Target, cellulose synthase from Caulobacter: MSASEFDPRSKDLGYLRRRRVSGQWAPFLAALADELAAVADKGAVKRFLCATGERMARRHALPKLETLDELEVRLNEILDAMDWGWVQLAVAEDHILITHGACPNVLEDDDKRAWPPLMAELLAGAYGAWLAAQGSPGGVTTCRDPLASPLVFEHRV

Starting design, an 88-residue minibinder: GLPELREQESGHRFMLMYLRYLHKESIRQYGAHYQTYYYGKNVTEEERAEAKRQLPLLDALAHFVAAQIAEVERELAGVQAAIRRVLA

Predicted starting complex, target first:
Amino acid sequence: MSASEFDPRSKDLGYLRRRRVSGQWAPFLAALADELAAVADKGAVKRFLCATGERMARRHALPKLETLDELEVRLNEILDAMDWGWVQLAVAEDHILITHGACPNVLEDDDKRAWPPLMAELLAGAYGAWLAAQGSPGGVTTCRDPLASPLVFEHRV
Amino acid sequence: GLPELREQESGHRFMLMYLRYLHKESIRQYGAHYQTYYYGKNVTEEERAEAKRQLPLLDALAHFVAAQIAEVERELAGVQAAIRRVLA
Repeated sequence: MSASEFDPRSKDLGYLRRRRVSGQWAPFLAALADELAAVADKGAVKRFLCATGERMARRHALPKLETLDELEVRLNEILDAMDWGWVQLAVAEDHILITHGACPNVLEDDDKRAWPPLMAELLAGAYGAWLAAQGSPGGVTTCRDPLASPLVFEHRV
Repeated sequence: GLPELREQESGHRFMLMYLRYLHKESIRQYGAHYQTYYYGKNVTEEERAEAKRQLPLLDALAHFVAAQIAEVERELAGVQAAIRRVLA
């Protein structure tokens, strides 16, 4: 991407158009989302999604890096390759701020916003695992508002 | 043991990644408030007063973080020396 004309809204729209889920997998993912919504133990669903995100991150493992700027670049390469949007990293006094834009929604008609909280939990697991591999194994990654766009996570040590 | 030393090394390197970013950001913010306070045009009195209030806070933060970086660098060097002794 050229750095000369960055527009976050245009970038988000581009990702959304590219992120249509194939017809081969969409019915399965919709049924899976319905089944997860029906599970009474919401903590178990969150743990499952977090664990899934952790495994995804391990399949896309990164070496130990020198800077957060390097980490951001490498994470964006991974996310772009899978059409999962983009990420920006920043540091506050007591946490790393993770902003994730253009997060995909696999449900064709999601008026009730059922998908975003599932994706937010999966991404919290993924970012947690990527940061643990960089030297923060005890850190906790949480999403501020799973219905926001972009999604914002806080990683606290 | 070696696995514990590697974990300690990894934790110190992560802390340096965090602290170095925070130091860079504190310096950048200090510069921005410095420009507002001393050279700002068309800034309100409230904006100028906020800039003046932030300058000593950001200066103190930058010095504190720099001291923490130096301490963690010293600790990391010690862990790395211990690893070299184990591998010798």

All structures and binding outcomes described here were predicted by computation, not measured.

The first design carried Y21I and was predicted to bind far more weakly than the starting sequence, which remained the baseline. Tyr21, on the binder's first helix, had rested against the target's Leu68, Ala90 and Val91. With isoleucine there, no reliable binding arrangement emerged. Hydrophobicity alone was apparently not enough, and a side chain that branches next to the backbone may have fitted this helical position poorly.

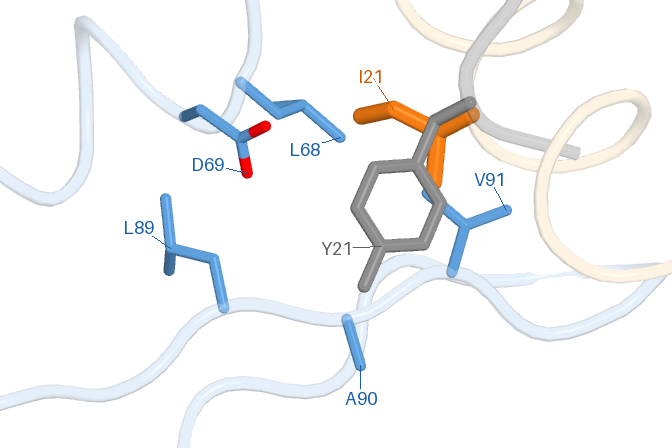
Y21I laid onto the earlier pose, with the old side chain in gray, the new one in orange, and target residues including Leu68, Ala90 and Val91 in blue. Dashes in these pictures mark polar contacts in a single prediction; a bond that most other predictions lack is treated as absent in the text.

Y18W, one turn earlier on the same helix, ranked far lower than the baseline. The binder's Tyr18 had lain against the target's Val91 and Ile96 while hydrogen-bonding to the backbone of Ala92 and Glu93. Tryptophan is larger and lacks the hydroxyl, so it probably could not do both jobs, although the variant's placement was too uncertain to show this.

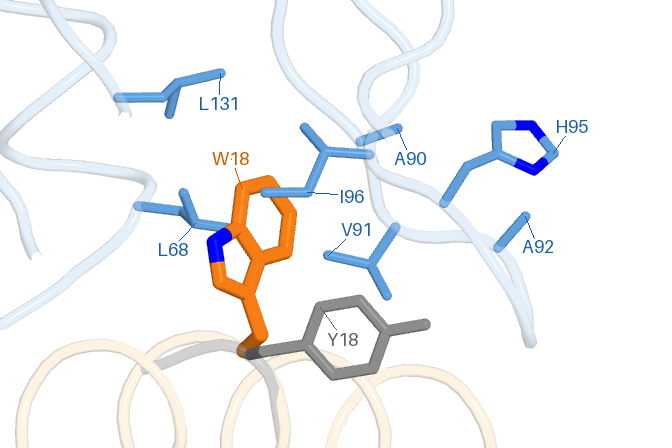
Y18W superimposed on the earlier pose, near target residues Val91, Ala92, His95 and Ile96.

For S10Y, the predicted effect was strongly negative. Ser10, early in the binder's first helix, had made a hydrogen bond to Lys64 in a target loop, and the edited binder could not be docked with any certainty. A bulky ring may have been unable to reproduce that short polar link.

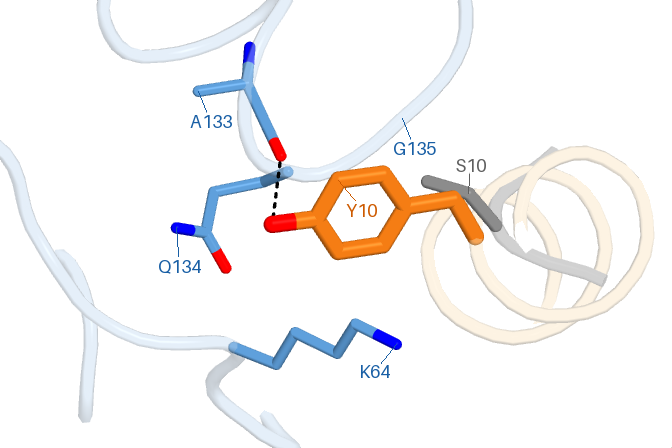
S10Y beside the target's Lys64, Ala133, Gln134 and Gly135.

F14W was predicted to diminish binding, leaving the starting design in place. The binder's Phe14, also on the first helix, had nestled between the target's Ile96 and the stretch from Gln134 to Ser136. The variant yielded no dependable model of the complex. One reading is that this site had room for a phenyl ring but accommodated the wider indole poorly.

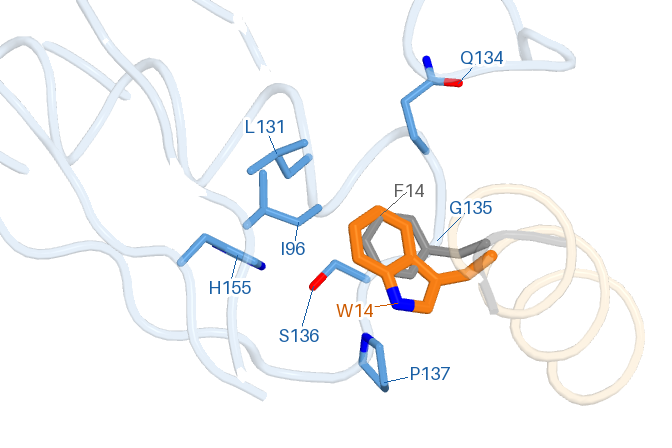
F14W among target residues including Ile96, Gln134, Gly135 and Ser136.

L57R, on the binder's second helix, was predicted to boost binding and became the new baseline. Leu57 had made no lasting contact with the target, whereas Arg57 formed a salt bridge with the target's Glu93. The binder's Leu22 and Leu61 also came to rest against that glutamate. A long, positively charged side chain suited this acidic loop, and the pairing may have helped seat it against both helices.

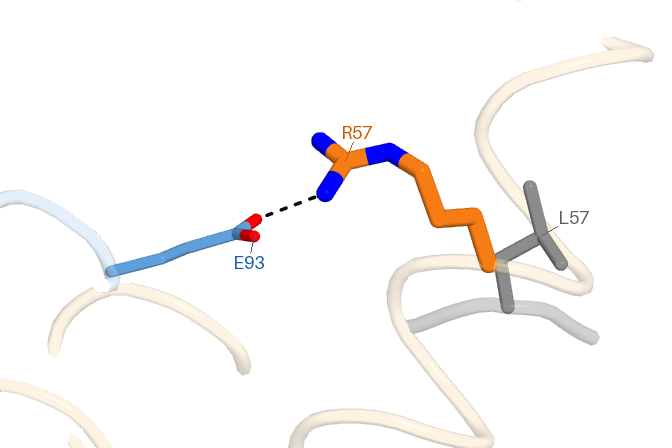
L57R and the target's Glu93.

The design adding F64R ranked far higher and took over as the baseline. Phe64, two turns farther along the binder's second helix, had not consistently engaged the target, but Arg64 made its own salt bridge with the target's Glu93. Elsewhere, the binder's Met15 gained contact with the target's Val157, while the binder's Tyr18 lost a hydrogen bond to the backbone of the target's His95. Trading an idle hydrophobic ring for a complementary charge seemed to outweigh that loss easily.

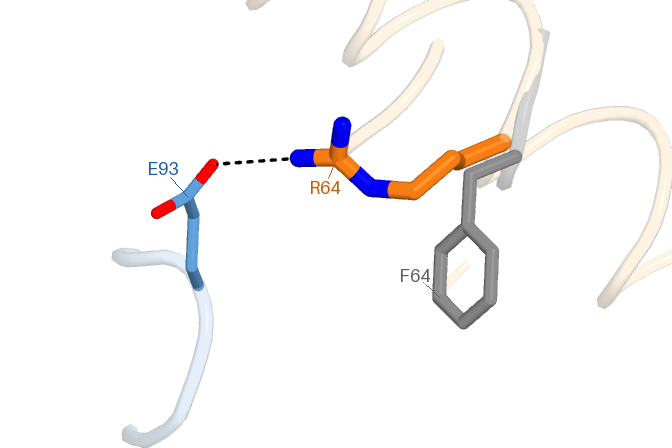
F64R shown with Glu93 of the target.

Against this baseline, F14I+Y21D was predicted to be very harmful. The binder's Phe14 had by then been touching the target's Leu131 and Val157 as well as its earlier partners. The binder's Tyr21 had covered the target's Leu68 and Val91 and hydrogen-bonded to the backbone of Leu89. No trustworthy arrangement was found for the variant. Losing the ring at position 14 or putting a carboxylate beside nonpolar residues could each have been costly, and the two effects could not be separated.

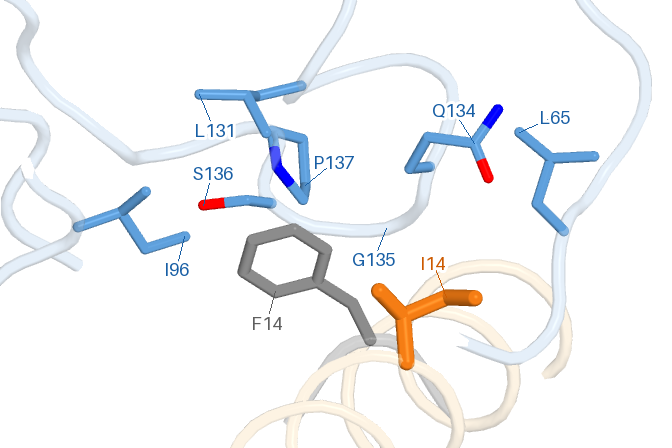
The F14I edit, with target residues including Ile96, Leu131, Gln134 and Ser136.

F14N+K24H ranked far below the baseline. These first-helix edits removed both Phe14's broad hydrophobic contact and the lysine that had formed a salt bridge with the target's Asp69, and the binder's position became uncertain. Asparagine is small and polar, while histidine is shorter than lysine and mostly uncharged, so either edit could have contributed.

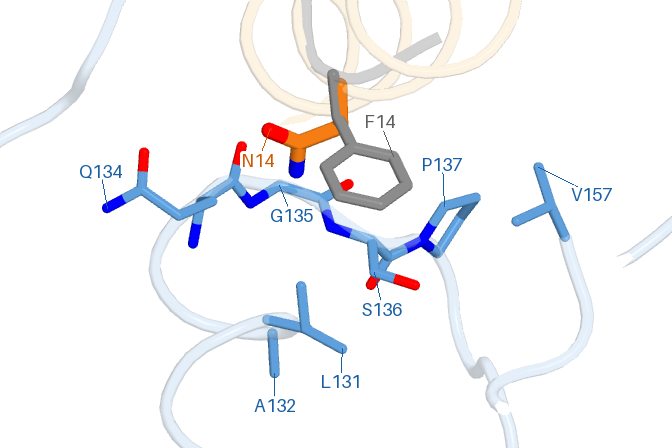
F14N laid onto the earlier pose, near the target's Leu131, Gln134, Ser136 and Val157.

With R13E, a charge reversal on the first helix, the binder was predicted to bind more weakly. Its Arg13 had only grazed the target's Lys64 and Leu65 in the baseline, and Glu13 made a salt bridge with Lys64. However, the binder's Met15 and Tyr18 both lost contact with the target's Val157. The new pairing may have shifted the helix, or glutamate may have been unwelcome near the target's Glu66, Arg13's partner in the starting design. An added salt bridge was no guarantee of a better interface.

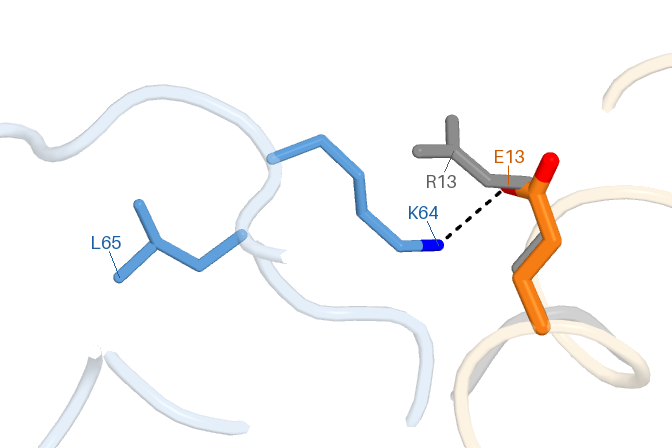
R13E next to target residues Lys64 and Leu65.

S10Y was tried again, now with Arg57 and Arg64 present, and its predicted effect was negative. This time the contacts could be read: the binder's Tyr10 leaned on the target's Lys64 instead of hydrogen-bonding to it, and the binder's Arg13 came up against the same lysine, placing like charges together. The binder's Phe14 and Met17 lost touch with the target's Leu131 and Leu65, respectively. The ring appeared to disturb the fit farther along the helix.

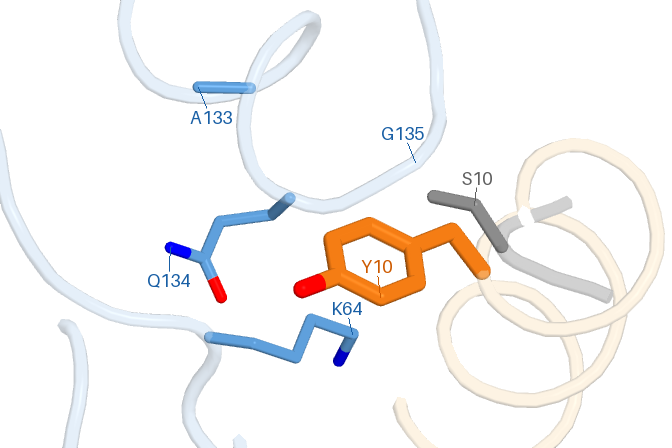
S10Y with Lys64 and the Ala133 to Gly135 stretch of the target.

S10Q+M17L was predicted to diminish binding sharply. The binder's Gln10 gave up serine's hydrogen bond to the target's Lys64, though it touched Lys64, Gln134 and Gly135 and bonded to the backbone of Ala133. Two turns along, the binder's Met17 had stretched across the target's Leu65, Glu66, Thr67 and Leu68, and the shorter, branched Leu17 no longer reached Leu65. The binder also lost Phe14's contact with the target's Ile96 and Tyr21's hydrogen bond to the target's Leu89. The new contacts seemingly came at the expense of more valuable ones, but neither edit could be blamed alone.

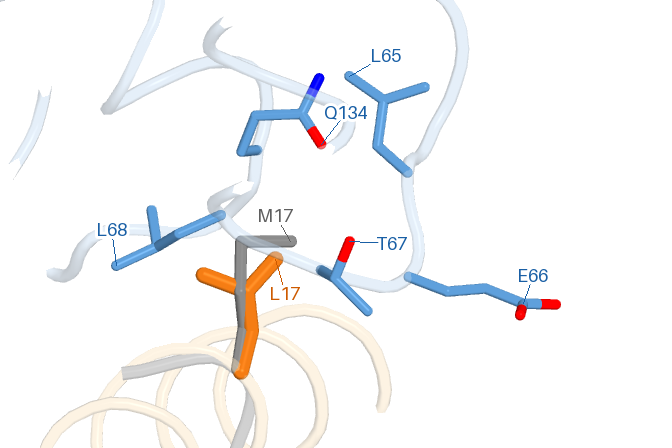
M17L alongside the target's Leu65, Glu66, Thr67 and Leu68.

S26A was predicted to be harmless, ranking about level with the baseline, and was not carried forward. Neither serine nor alanine at this first-helix position kept up any contact with the target. Alanine generally favors a helix, but that brought no evident advantage here.

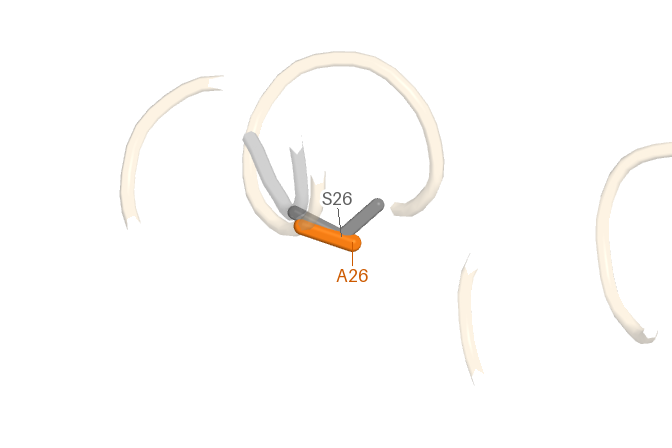
S26A on the binder, with no target residue near enough to be drawn.

The design with F14Y+M17E was predicted to bind much more weakly, and its place on the target was unresolved. Tyrosine added a hydroxyl where the binder's Phe14 had met the target's nonpolar Ile96, Leu131 and Val157. Glutamate put a negative charge where the binder's Met17 had lain beside the target's Glu66 and Leu68. Burying a polar group and bringing like charges together were both plausible costs.

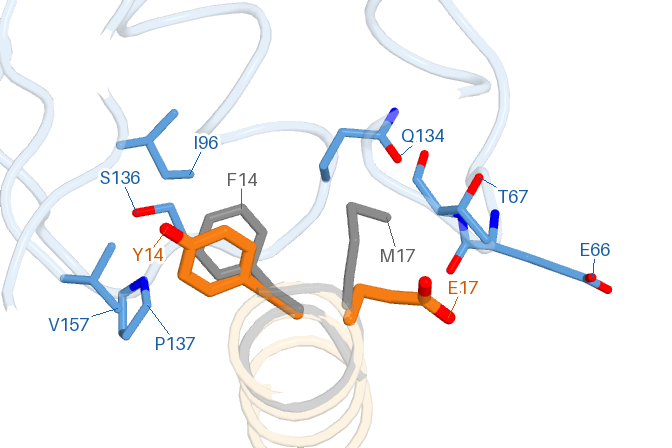
F14Y+M17E overlaid on the earlier pose, with target residues including Glu66, Thr67, Ile96 and Val157.

F14L+R64A had a strongly negative predicted effect. It shrank the binder's side chain facing the target's Ile96 and Leu131 and removed the second-helix Arg64, which had paired with the target's Glu93. No credible complex remained to inspect. Given the earlier gain from F64R, losing the arginine probably mattered, but leucine's share was unclear from this design.

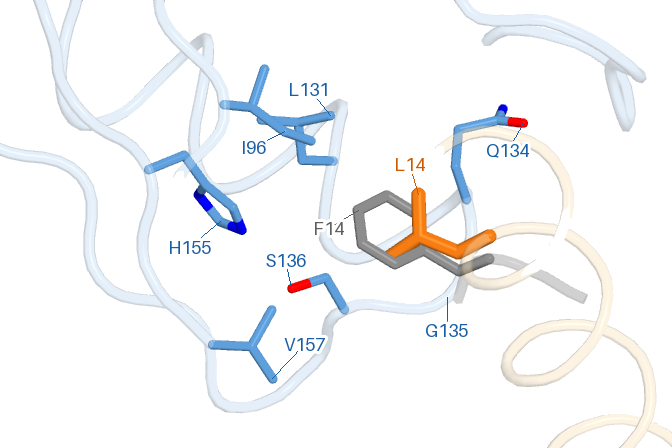
F14L near the target's Ile96, Leu131, Gln134 and Val157.

G11S+F14L ranked far lower than the baseline, even with Arg64 intact. The binder's Gly11 had just brushed the target's Gly135, so even a serine might have crowded that loop, while leucine may have underfilled the space left by the binder's Phe14. The placement was too doubtful to tell. Every design that replaced Phe14 had ranked lower, although only F14W tested the position by itself.

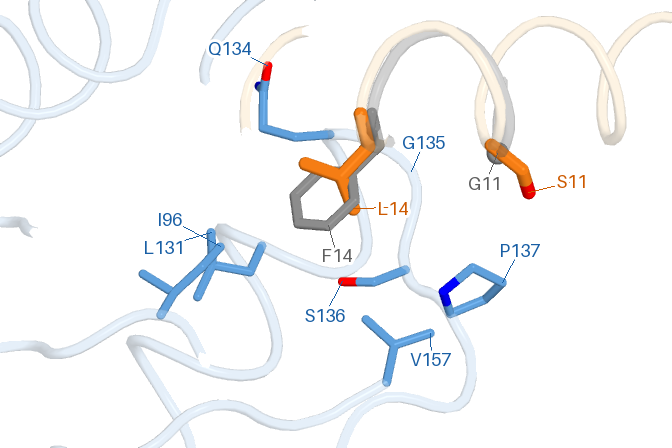
G11S+F14L with target residues including Ile96, Leu131, Gly135 and Ser136.

The design carrying R6L+Y21A was predicted to bind more tightly, and both first-helix edits entered the baseline. Position 6 had no persistent target contact as either arginine or leucine. The binder's Ala21 still touched the target's Leu68 and Val91, despite losing tyrosine's hydrogen bond to the Leu89 backbone. Meanwhile, the binder's Leu22 gained contact with the target's Ala92, and the binder's Glu25 with the target's Val91. A small, helix-friendly residue may have let this segment settle closer where the branched isoleucine could not. Neither edit was tried alone, however, so the credit belonged to the pair.

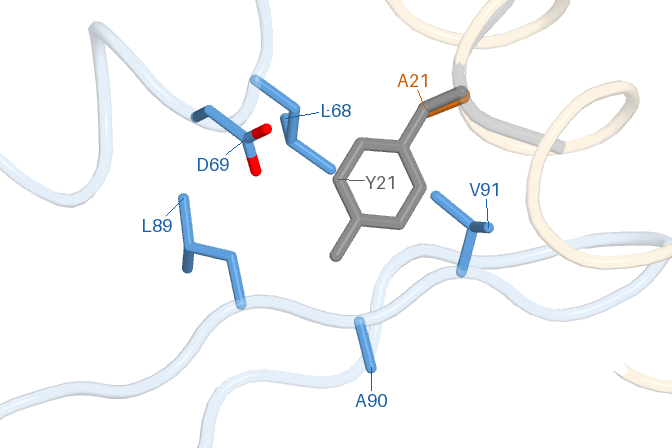
Y21A facing target residues including Leu68, Leu89 and Val91.

Y18V+L22H was predicted to be harmful relative to the new baseline. The binder's Val18 kept contact with the target's Val91 and Ile96, but lost Val157 and the hydrogen bonds to the backbone of Ala92, Glu93 and Asp94. The binder's His22 met the target's Val91 and Glu93 but, unlike leucine, missed Ala92. Contacts made by the binder's Met15, Glu25 and Leu61 also fell away. This fitted the idea that Tyr18 anchored the acidic loop through its backbone, though the histidine may have shared responsibility.

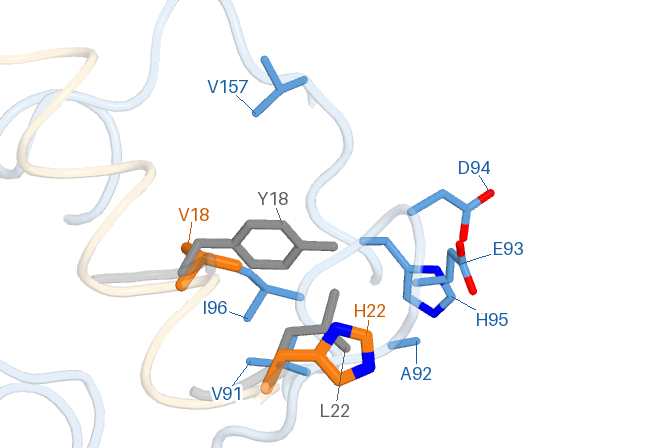
Y18V+L22H beside the target's Val91 to Ile96 segment and Val157.

M17Y ranked far lower, and the baseline stood. The binder's Tyr17 touched the same target residues as methionine, Leu65 through Leu68, so the local contacts did not explain the drop. On either side, though, the binder's Phe14 parted from the target's Ile96, and the binder's Lys24 lost its salt bridge with the target's Asp69. A rigid ring may have propped the helix away where flexible methionine had molded to the surface.

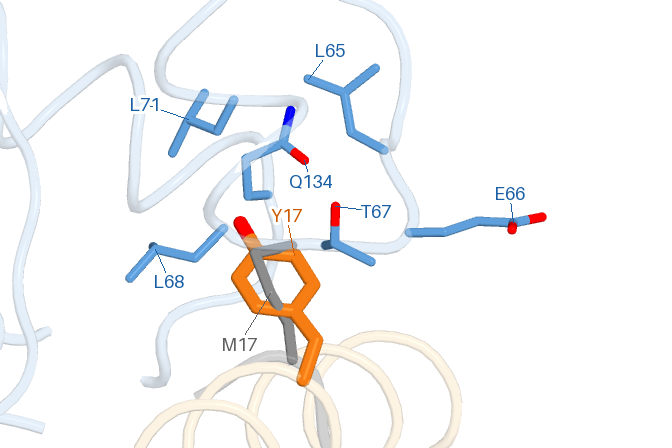
M17Y against target residues including Leu65, Glu66, Thr67 and Leu68.

The best design overall carried R6L+Y21A+L57R+F64R. It was predicted to bind far more tightly than the starting design, and its interface was modelled with confidence.

Its sequence: GLPELLEQESGHRFMLMYLRALHKESIRQYGAHYQTYYYGKNVTEEERAEAKRQLPRLDALAHRVAAQIAEVERELAGVQAAIRRVLA

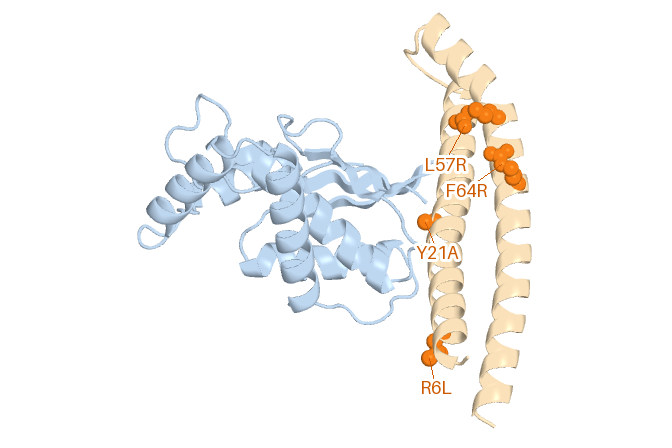
The whole final complex, with the target in pale blue, the binder in pale orange, and the side chains changed by R6L+Y21A+L57R+F64R as orange spheres.

The predictions favored a binder with a closely fitted, largely hydrophobic face on its first helix. That meant phenylalanine at position 14 for the target site around Ile96, Leu131 and Val157, flexible methionine at 17 along the target's Leu65 to Leu68, and tyrosine at 18 to hydrogen-bond to the target backbone from Ala92 to Asp94. Alanine sufficed at 21, with leucine beside it at 22. Around this core, the best design kept the binder's Ser10, Arg13 and Lys24 paired with the target's Lys64, Glu66 and Asp69, respectively.

The clearest predicted gains came from arginines at 57 and especially 64 on the second helix, both reaching the target's Glu93. The predictions disfavored bulkier aromatics at binder positions 10, 14, 17 and 18, isoleucine at 21 and glutamate at 13. On the less direct evidence of paired edits, they also disfavored smaller or more polar residues at 14 and acidic ones at 17 and 21.